# Side-chain edits in a minibinder against Glutaredoxin 1

The surface of Glutaredoxin 1 covered by this binder centres on a proline and a phenylalanine, side by side in a helix. Around this nonpolar patch lie an arginine, a loop lysine, an accessible stretch of loop backbone, and a polar edge of threonine, tyrosine and asparagine. The 69-residue minibinder meets it with its first two helices and the loop between them.

Target sequence: MKAEIYSKTNCPFCDRAKMRLAQHNPKILMLDKDFTREEFFQKFPNAKTFPQIIINNEHIGTYNQLEQWLAFNNPDEDF

Starting binder sequence: SMARELREIAAEHLAKALEDDDVDVDDFDANLNDFENSPSPRTRRAVREIRRLIRIVRIIRRILRRLRQ

Co-folded model of the target and the binder:
């Protein structure tokens, strides 16, 4: 599973997303280090918040959508 | 539960916001939009309570800024 997290500092939902995806070695991108706010809005024009999560090249959404995606797909239960 | 998790996150984050003006309360508030229409009544109630707390935190931060000037 390929996972990318568009994150920033002082972001509790970003921290929770990182924890939920930790076993999948997600690529963590940080605002003002890896991308600008303008690049963020160009990539995610409807996004209002952090984090924004991409799984297998599909934009899933924010932390709540990640929890829903994980519940539906059950990747952790494949052990 | 999600309601308990939201309360825990809010308690920690808003306490930090009272200590540090750089803590982003607006992004946290916007993230609550994803939960306000939750099918869980407990989660919806938690969101309402957290939003009341956010309003109080914003007021306190304004007062603290003025006292530091």
């Amino acid at each position: 599973m390929k996972a990318e997290i568009y994150s920033k500092t002082n972001c509790p939902f970003c921290d929770r997303a990182k924890m939920r995806l930790a076993q999948h070695n997600p690529k963590i991108l940080m605002l003002d280090k890896d991308f600008t706010r303008e690049e963020f809005f160009q990539k995610f024009p409807n996004a209002k918040t952090f984090p924004q999560i991409i799984i297998n090249n599909e934009h899933i959404g924010t932390y709540n959508q990640l929890e829903q995606w994980l519940a539906f797909n059950n990747p952790d239960e494949d052990f | 539960s999600m309601a308990r998790e939201l309360r825990e996150i809010a308690a920690e984050h808003l306490a930090k916001a009272l200590e540090d003006d750089d803590v982003d309360v607006d992004d946290f508030d916007a993230n609550l939009n994803d939960f306000e229409n939750s099918p869980s009544p407990r989660t919806r109630r938690a969101v309402r309570e957290i939003r009341r707390l956010i309003r109080i935190v914003r007021i306190i931060r304004r007062i603290l800024r003025r006292l530091r000037q």

All structures and effects on binding described here are computed, not measured. Each mutant is made from, and compared with, the working design, meaning the best design up to that point. Edited positions always belong to the binder.

## D to N at position 27, R to E at position 42

With D to N at position 27 and R to E at position 42, the mutant is predicted to bind more tightly. In helix 2, D27 forms a salt bridge with target K8 and a hydrogen bond to the backbone of target F50. Neutral N27 gives up the bridge, keeps the bond and rests against F50. Position 42, in helix 3, has no lasting contact before or after. Neither edit can be credited alone, and both enter the working design.

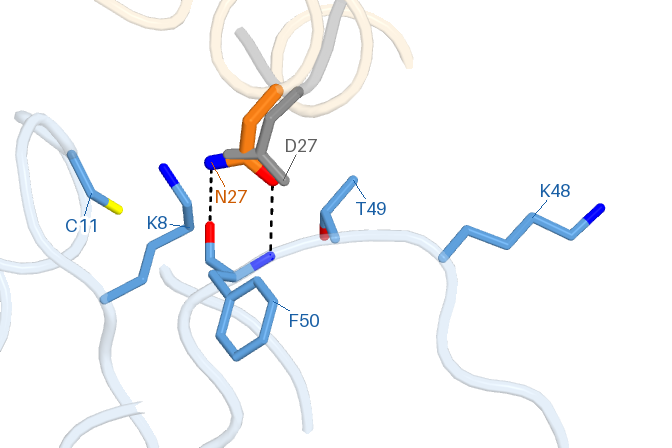
D to N at position 27, with the old side chain gray, the new one orange, and target K8, T49 and F50 among the residues in blue. Here and below, any dashes link polar atoms that lie close in one sampled model; the text counts only contacts that most of the models share.

## N to W at position 27, F to L at position 28

Changing N to W at position 27 and F to L at position 28 makes binding far less likely, by the model. N27 bonds to the target's F50 backbone, while F28 covers target P12 and F13. The mutant cannot be placed reliably. Tryptophan may be too bulky, and leucine may cover the patch less fully than a ring.

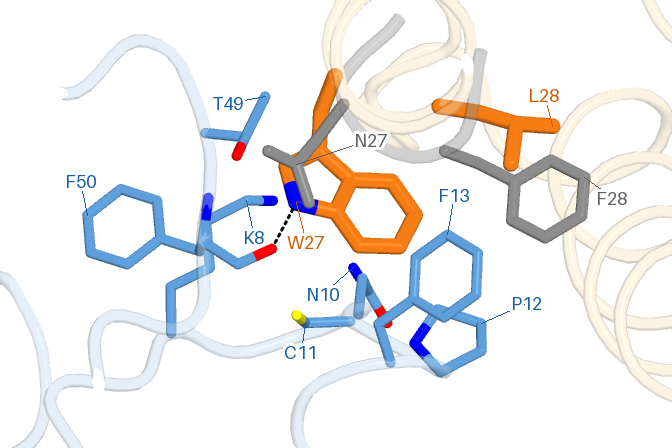
N to W at position 27 and F to L at position 28, near target K8, P12, F13 and F50.

## N to Y at position 31

The single edit N to Y at position 31 is predicted to weaken binding greatly. N31, in helix 2, sits against target F13 and T49 and hydrogen-bonds to the F50 backbone. With tyrosine, no dependable complex emerges. A long, rigid phenol probably cannot reach that backbone from the space a compact amide occupies, and N31 stays.

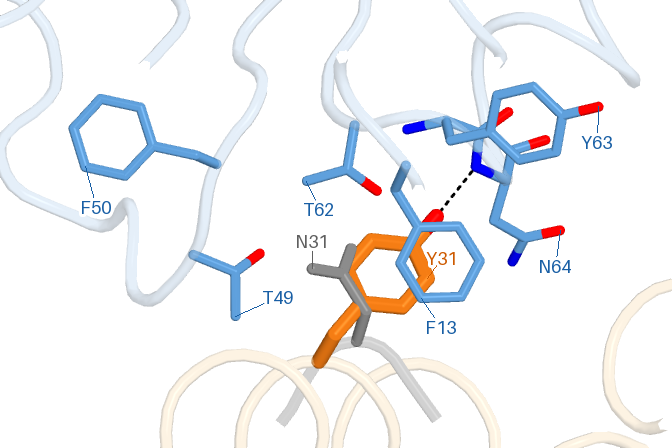
N to Y at position 31, beside target F13, T49 and F50.

## F to Y at position 35

After F to Y at position 35, the binder is predicted to bind far more tightly. Both rings lie against target F13 and N64 from helix 2. The binder's neighbouring D34 gains packing with target T62 and loses a backbone hydrogen bond to N64. The added hydroxyl may suit this polar edge, although the contacts do not explain so large a gain. Y35 is carried forward.

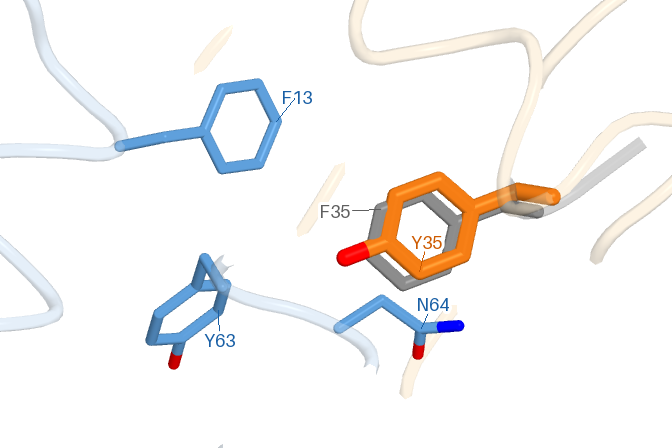
F to Y at position 35, with target F13, Y63 and N64.

## I to K at position 9, D to L at position 24

The mutant combining I to K at position 9 with D to L at position 24 is much less likely to bind, by the model. I9, in helix 1, contacts target P12, F13 and R16, and the loop residue D24 pairs with target K8. The new arrangement is uncertain, but lysine would bring positive charge near R16, and leucine cannot form a salt bridge.

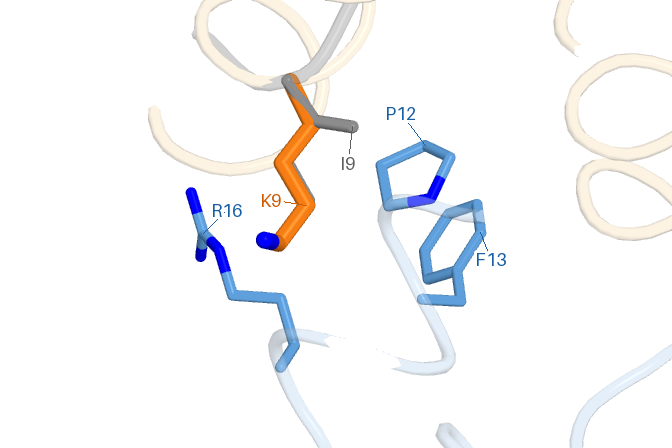
I to K at position 9, laid onto the earlier design's pose, with target P12, F13 and R16.

## I to L at position 9, R to E at position 52

Tighter binding is predicted for I to L at position 9 together with R to E at position 52. L9 stays against target F13 and R16 but leaves P12. Position 52, in helix 3, has no stable target partner in either form. Leucine's shape may fit better, or the more negative charge may suit a site bearing lysine and arginine. Both edits join the working design.

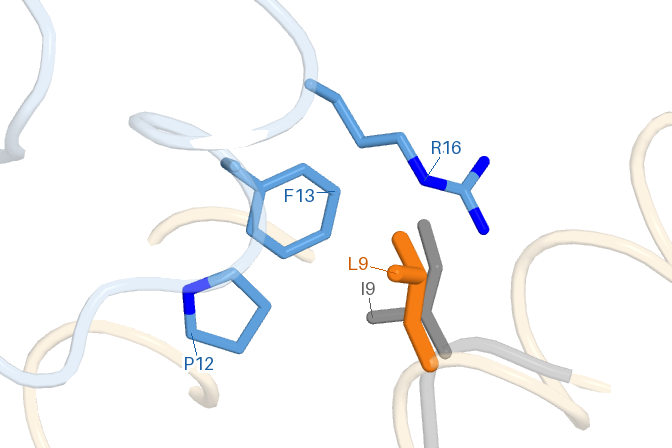
I to L at position 9, facing target P12, F13 and R16.

## L to E at position 9, N to Y at position 31

By the model, L to E at position 9 with N to Y at position 31 leaves the binder far less likely to bind. The edits replace L9's nonpolar contact with target F13 and R16 and the amide that bonds to target F50, and no reliable placement results. Y31 is already damaging alone, so the glutamate's effect is unknown.

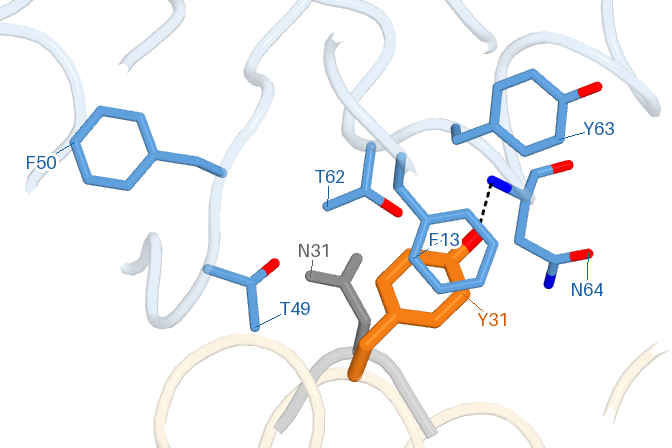
N to Y at position 31, among target F13, T49, F50 and Y63.

## N to W at position 27, A to H at position 30

Pairing N to W at position 27 with A to H at position 30 gives much weaker predicted binding. In the working design, N27 bonds to target F50 and A30, a helical turn away, only grazes target K48 and T49. The mutant's position is unresolved; the larger rings may crowd this target loop.

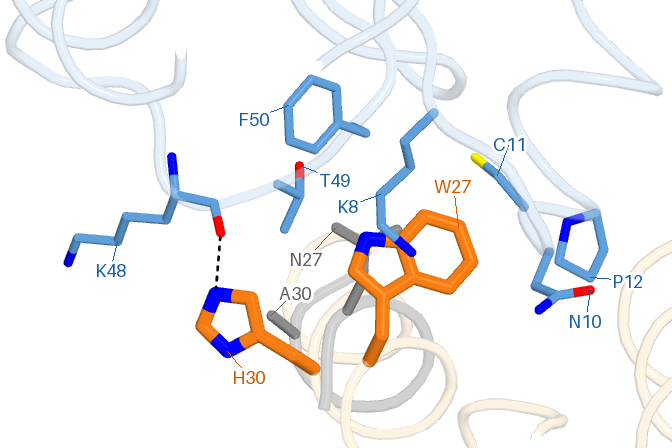
N to W at position 27 and A to H at position 30, near target K8, K48, T49 and F50.

## Y to A at position 35

With Y to A at position 35, the mutant is predicted to bind far more weakly. Alanine loses the ring's contact with target F13 and scarcely reaches N64, although binder N27 gains contact with target K8. This isolated edit suggests that the aromatic surface at position 35 is a major part of the interface.

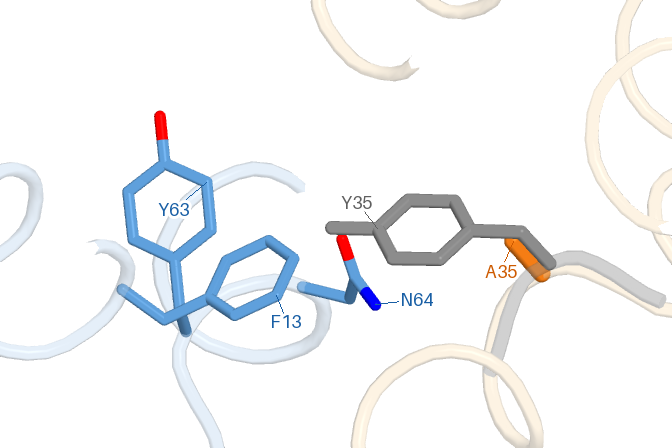
Y to A at position 35, with target F13, Y63 and N64.

## D to P at position 24, N to S at position 27

Binding becomes much less likely, by the model, after D to P at position 24 and N to S at position 27. P24 meets target N10 in place of the salt bridge to K8. S27 hydrogen-bonds to K8 but leaves target F50. Binder M2 now touches target E67, and binder E5 comes close to that like charge. The new contacts seem a poor exchange for the old.

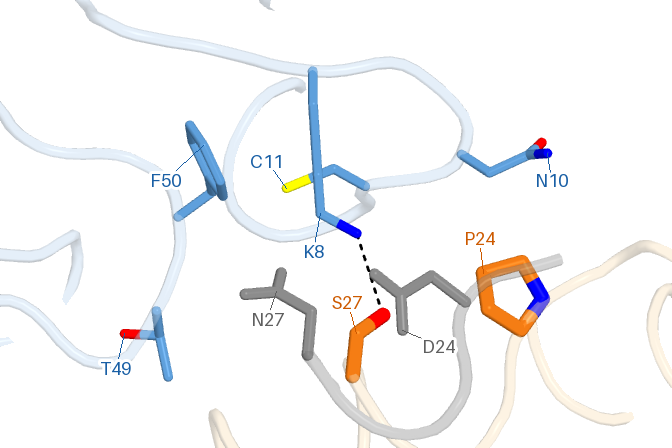
D to P at position 24 and N to S at position 27, with target K8, N10 and F50.

## N to I at position 27

On its own, N to I at position 27 is predicted to weaken binding sharply. Isoleucine lies against target K8 and F50, and both its backbone and binder N31 hydrogen-bond to target T49. However, position 27 loses its bond to the F50 backbone, and binder D24 loses its salt bridge to K8. Nonpolar bulk apparently cannot replace those polar links.

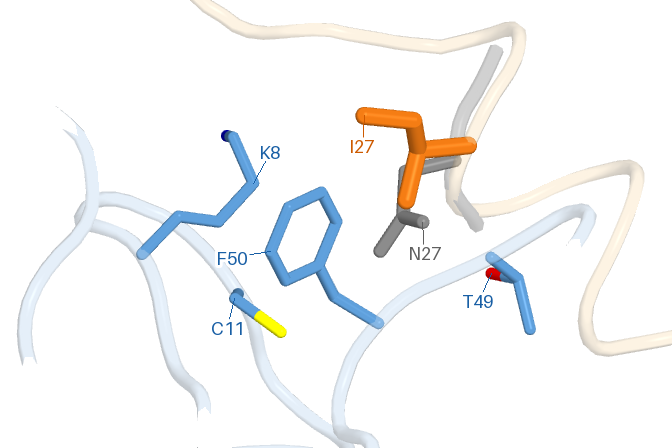
N to I at position 27, beside target K8, T49 and F50.

## N to D at position 27, N to S at position 31

The mutant carrying N to D at position 27 and N to S at position 31 is predicted to bind far more weakly. D27 forms a salt bridge with target K8, and S31 keeps contact with target F13 but not T49. Neither bonds to the target's F50 backbone, as both asparagines do, which plausibly accounts for the loss.

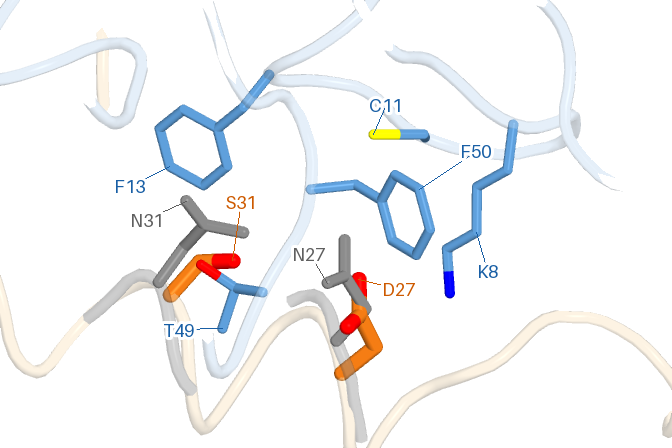
N to D at position 27 and N to S at position 31, with target K8, F13, T49 and F50.

## N to E at position 27, N to F at position 31

Together, N to E at position 27 and N to F at position 31 make binding far less likely, by the model. The amides that grip the target's F50 backbone are gone, and no trustworthy complex is found. Glutamate is longer and charged, while a phenyl ring has no polar group to offer that backbone.

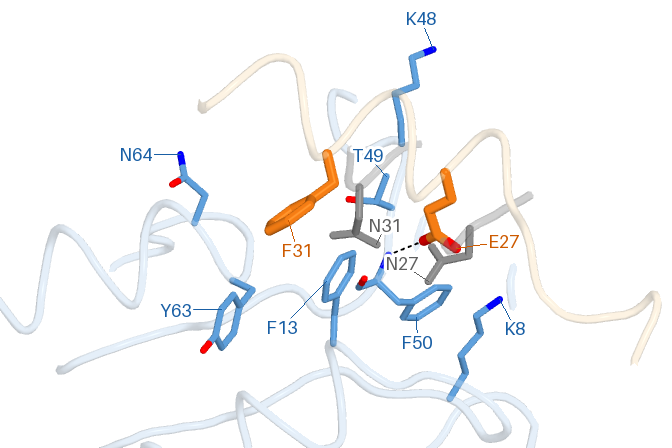
N to E at position 27 and N to F at position 31, near target K8, F13, T49 and F50.

## L to A at position 6, F to V at position 28

Much weaker binding is predicted for L to A at position 6 with F to V at position 28. Both positions, on helices 1 and 2, lose target F13, though V28 retains P12. Binder D22 and D24 pick up contacts with target N10, and binder E5 nears the like charge of target E67. The smaller side chains probably leave F13 poorly enclosed.

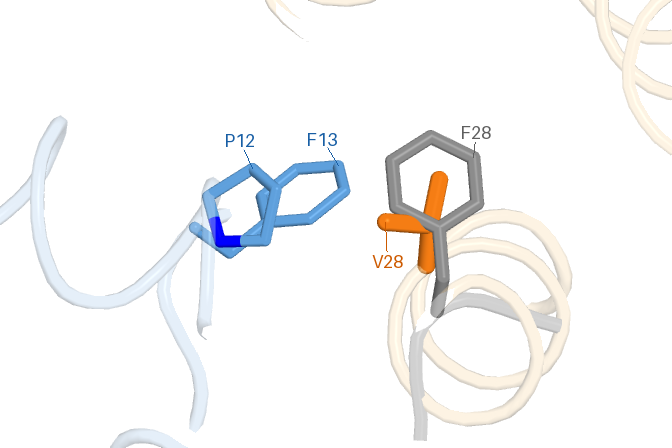
F to V at position 28, facing target P12 and F13.

## L to I at position 9, H to F at position 13

With L to I at position 9 and H to F at position 13, both in helix 1, the binder is predicted to bind far more weakly. I9 trades target F13 for P12 and keeps R16. The binder's new phenylalanine touches target P12, as histidine does. Since earlier working designs accommodate I9, suspicion falls on position 13, but no mutant isolates it and its contacts offer no explanation.

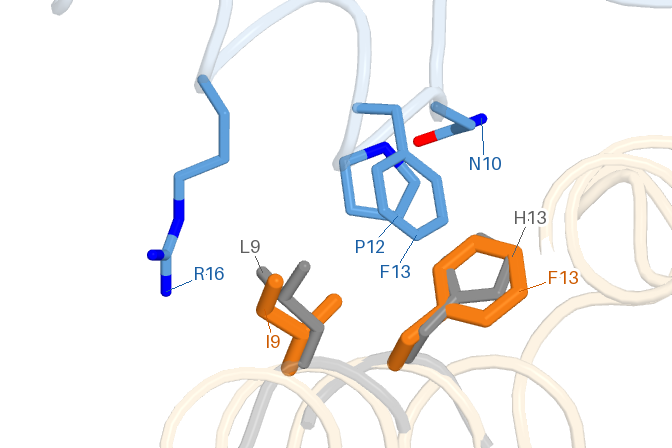
L to I at position 9 and H to F at position 13, with target N10, P12, F13 and R16.

## N to D at position 27

Reverting N to D at position 27 leaves predicted binding about the same. Aspartate keeps the contact and backbone bond with target F50 and also touches K8. That bond therefore seems to matter more than charge, and the earlier gain from editing positions 27 and 42 need not come from asparagine. The result also points to S31 as the likely liability when paired with D27. The working design retains N27.

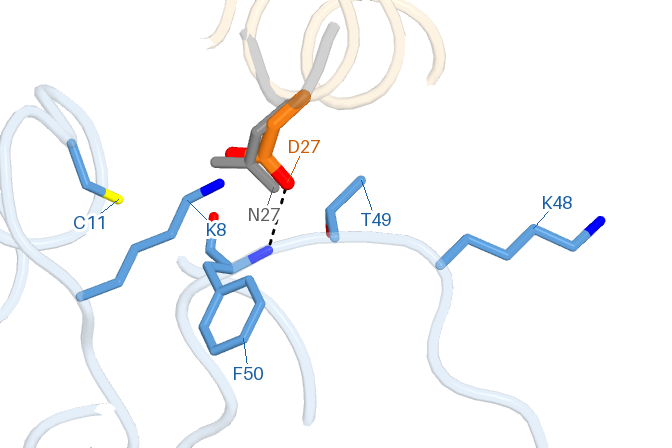
N to D at position 27, beside target K8, T49 and F50.

## L to N at position 6, N to M at position 27

The edits L to N at position 6 and N to M at position 27 yield a mutant much less likely to bind, by the model. Its geometry is uncertain, but each edit could be a mismatch: a polar amide replaces leucine against target F13, and a largely nonpolar chain replaces the partner of the target's F50 backbone.

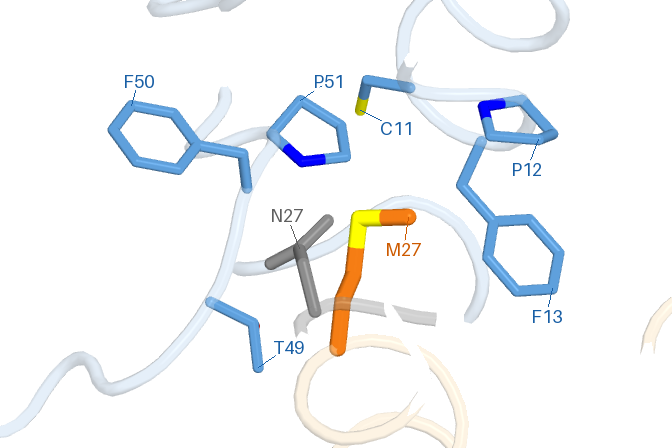
N to M at position 27, near target P12, F13, T49 and F50.

## E to W at position 5, H to K at position 13

For E to W at position 5 with H to K at position 13, predicted binding is far weaker. E5, in helix 1, forms a salt bridge with target R16 and a hydrogen bond to Y63, while binder H13 rests on target P12. The mutant has no well-defined placement. Tryptophan cannot supply the charge pair, and flexible lysine may cover proline less well than a ring.

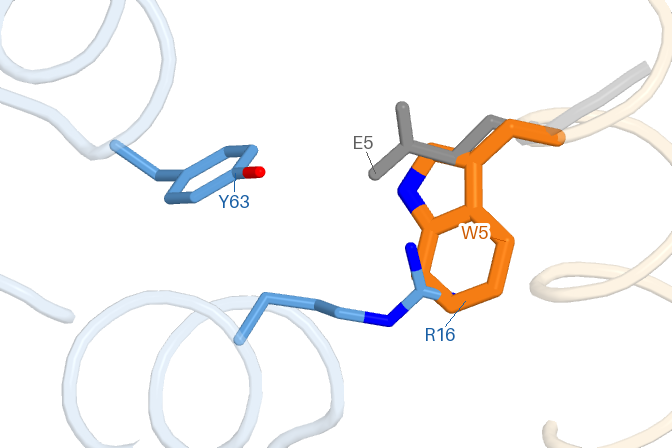
E to W at position 5, laid onto the earlier design's pose, with target R16 and Y63.

## L to I at position 6

After L to I at position 6, the mutant is about as likely to bind, by the model. I6 lacks leucine's consistent contact with target F13, while binder L9 gains contact with target P12. Position 6's contact thus appears dispensable, or is offset by its neighbour's. L6 stays.

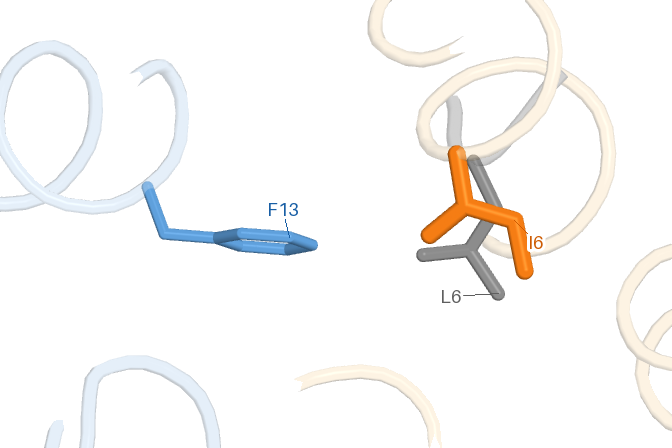
L to I at position 6, with target F13.

## The resulting design and what the target favors

The best design overall carries I to L at position 9, D to N at position 27, F to Y at position 35, and R to E at positions 42 and 52. It is predicted to bind far more tightly than the starting binder, with a confidently modelled interface.

Final binder sequence: SMARELRELAAEHLAKALEDDDVDVDNFDANLNDYENSPSPETRRAVREIRELIRIVRIIRRILRRLRQ

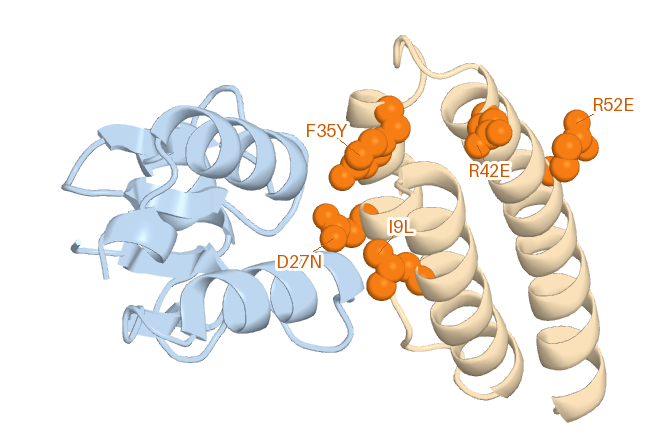
The final complex, with the target pale blue, the binder pale orange and side chains that differ from the start as orange spheres.

The predictions favor a largely nonpolar cover over target P12 and F13, supplied by binder L6, L9, H13, F28 and Y35. The evidence is clearest at position 35, where tyrosine far outperforms both phenylalanine and alanine. Positions 6 and 9 accommodate leucine or isoleucine. Mutants that shrink F28, replace H13, or make position 6 or 9 polar all fare badly, though each carries a second edit.

At the target's F50 backbone, the predictions favor compact hydrogen-bonding side chains: asparagine or aspartate at binder position 27, and asparagine at 31. Isoleucine at 27 and tyrosine at 31 are each costly alone, and paired edits suggest avoiding other large residues, as well as the shorter serine.

Around the rim, the favored design keeps acidic residues: E5 against target R16 and Y63, D24 against target K8, and D34 against target T62 and N64. Support here is less direct, because E5 and D24 change only alongside other edits and D34 is never edited.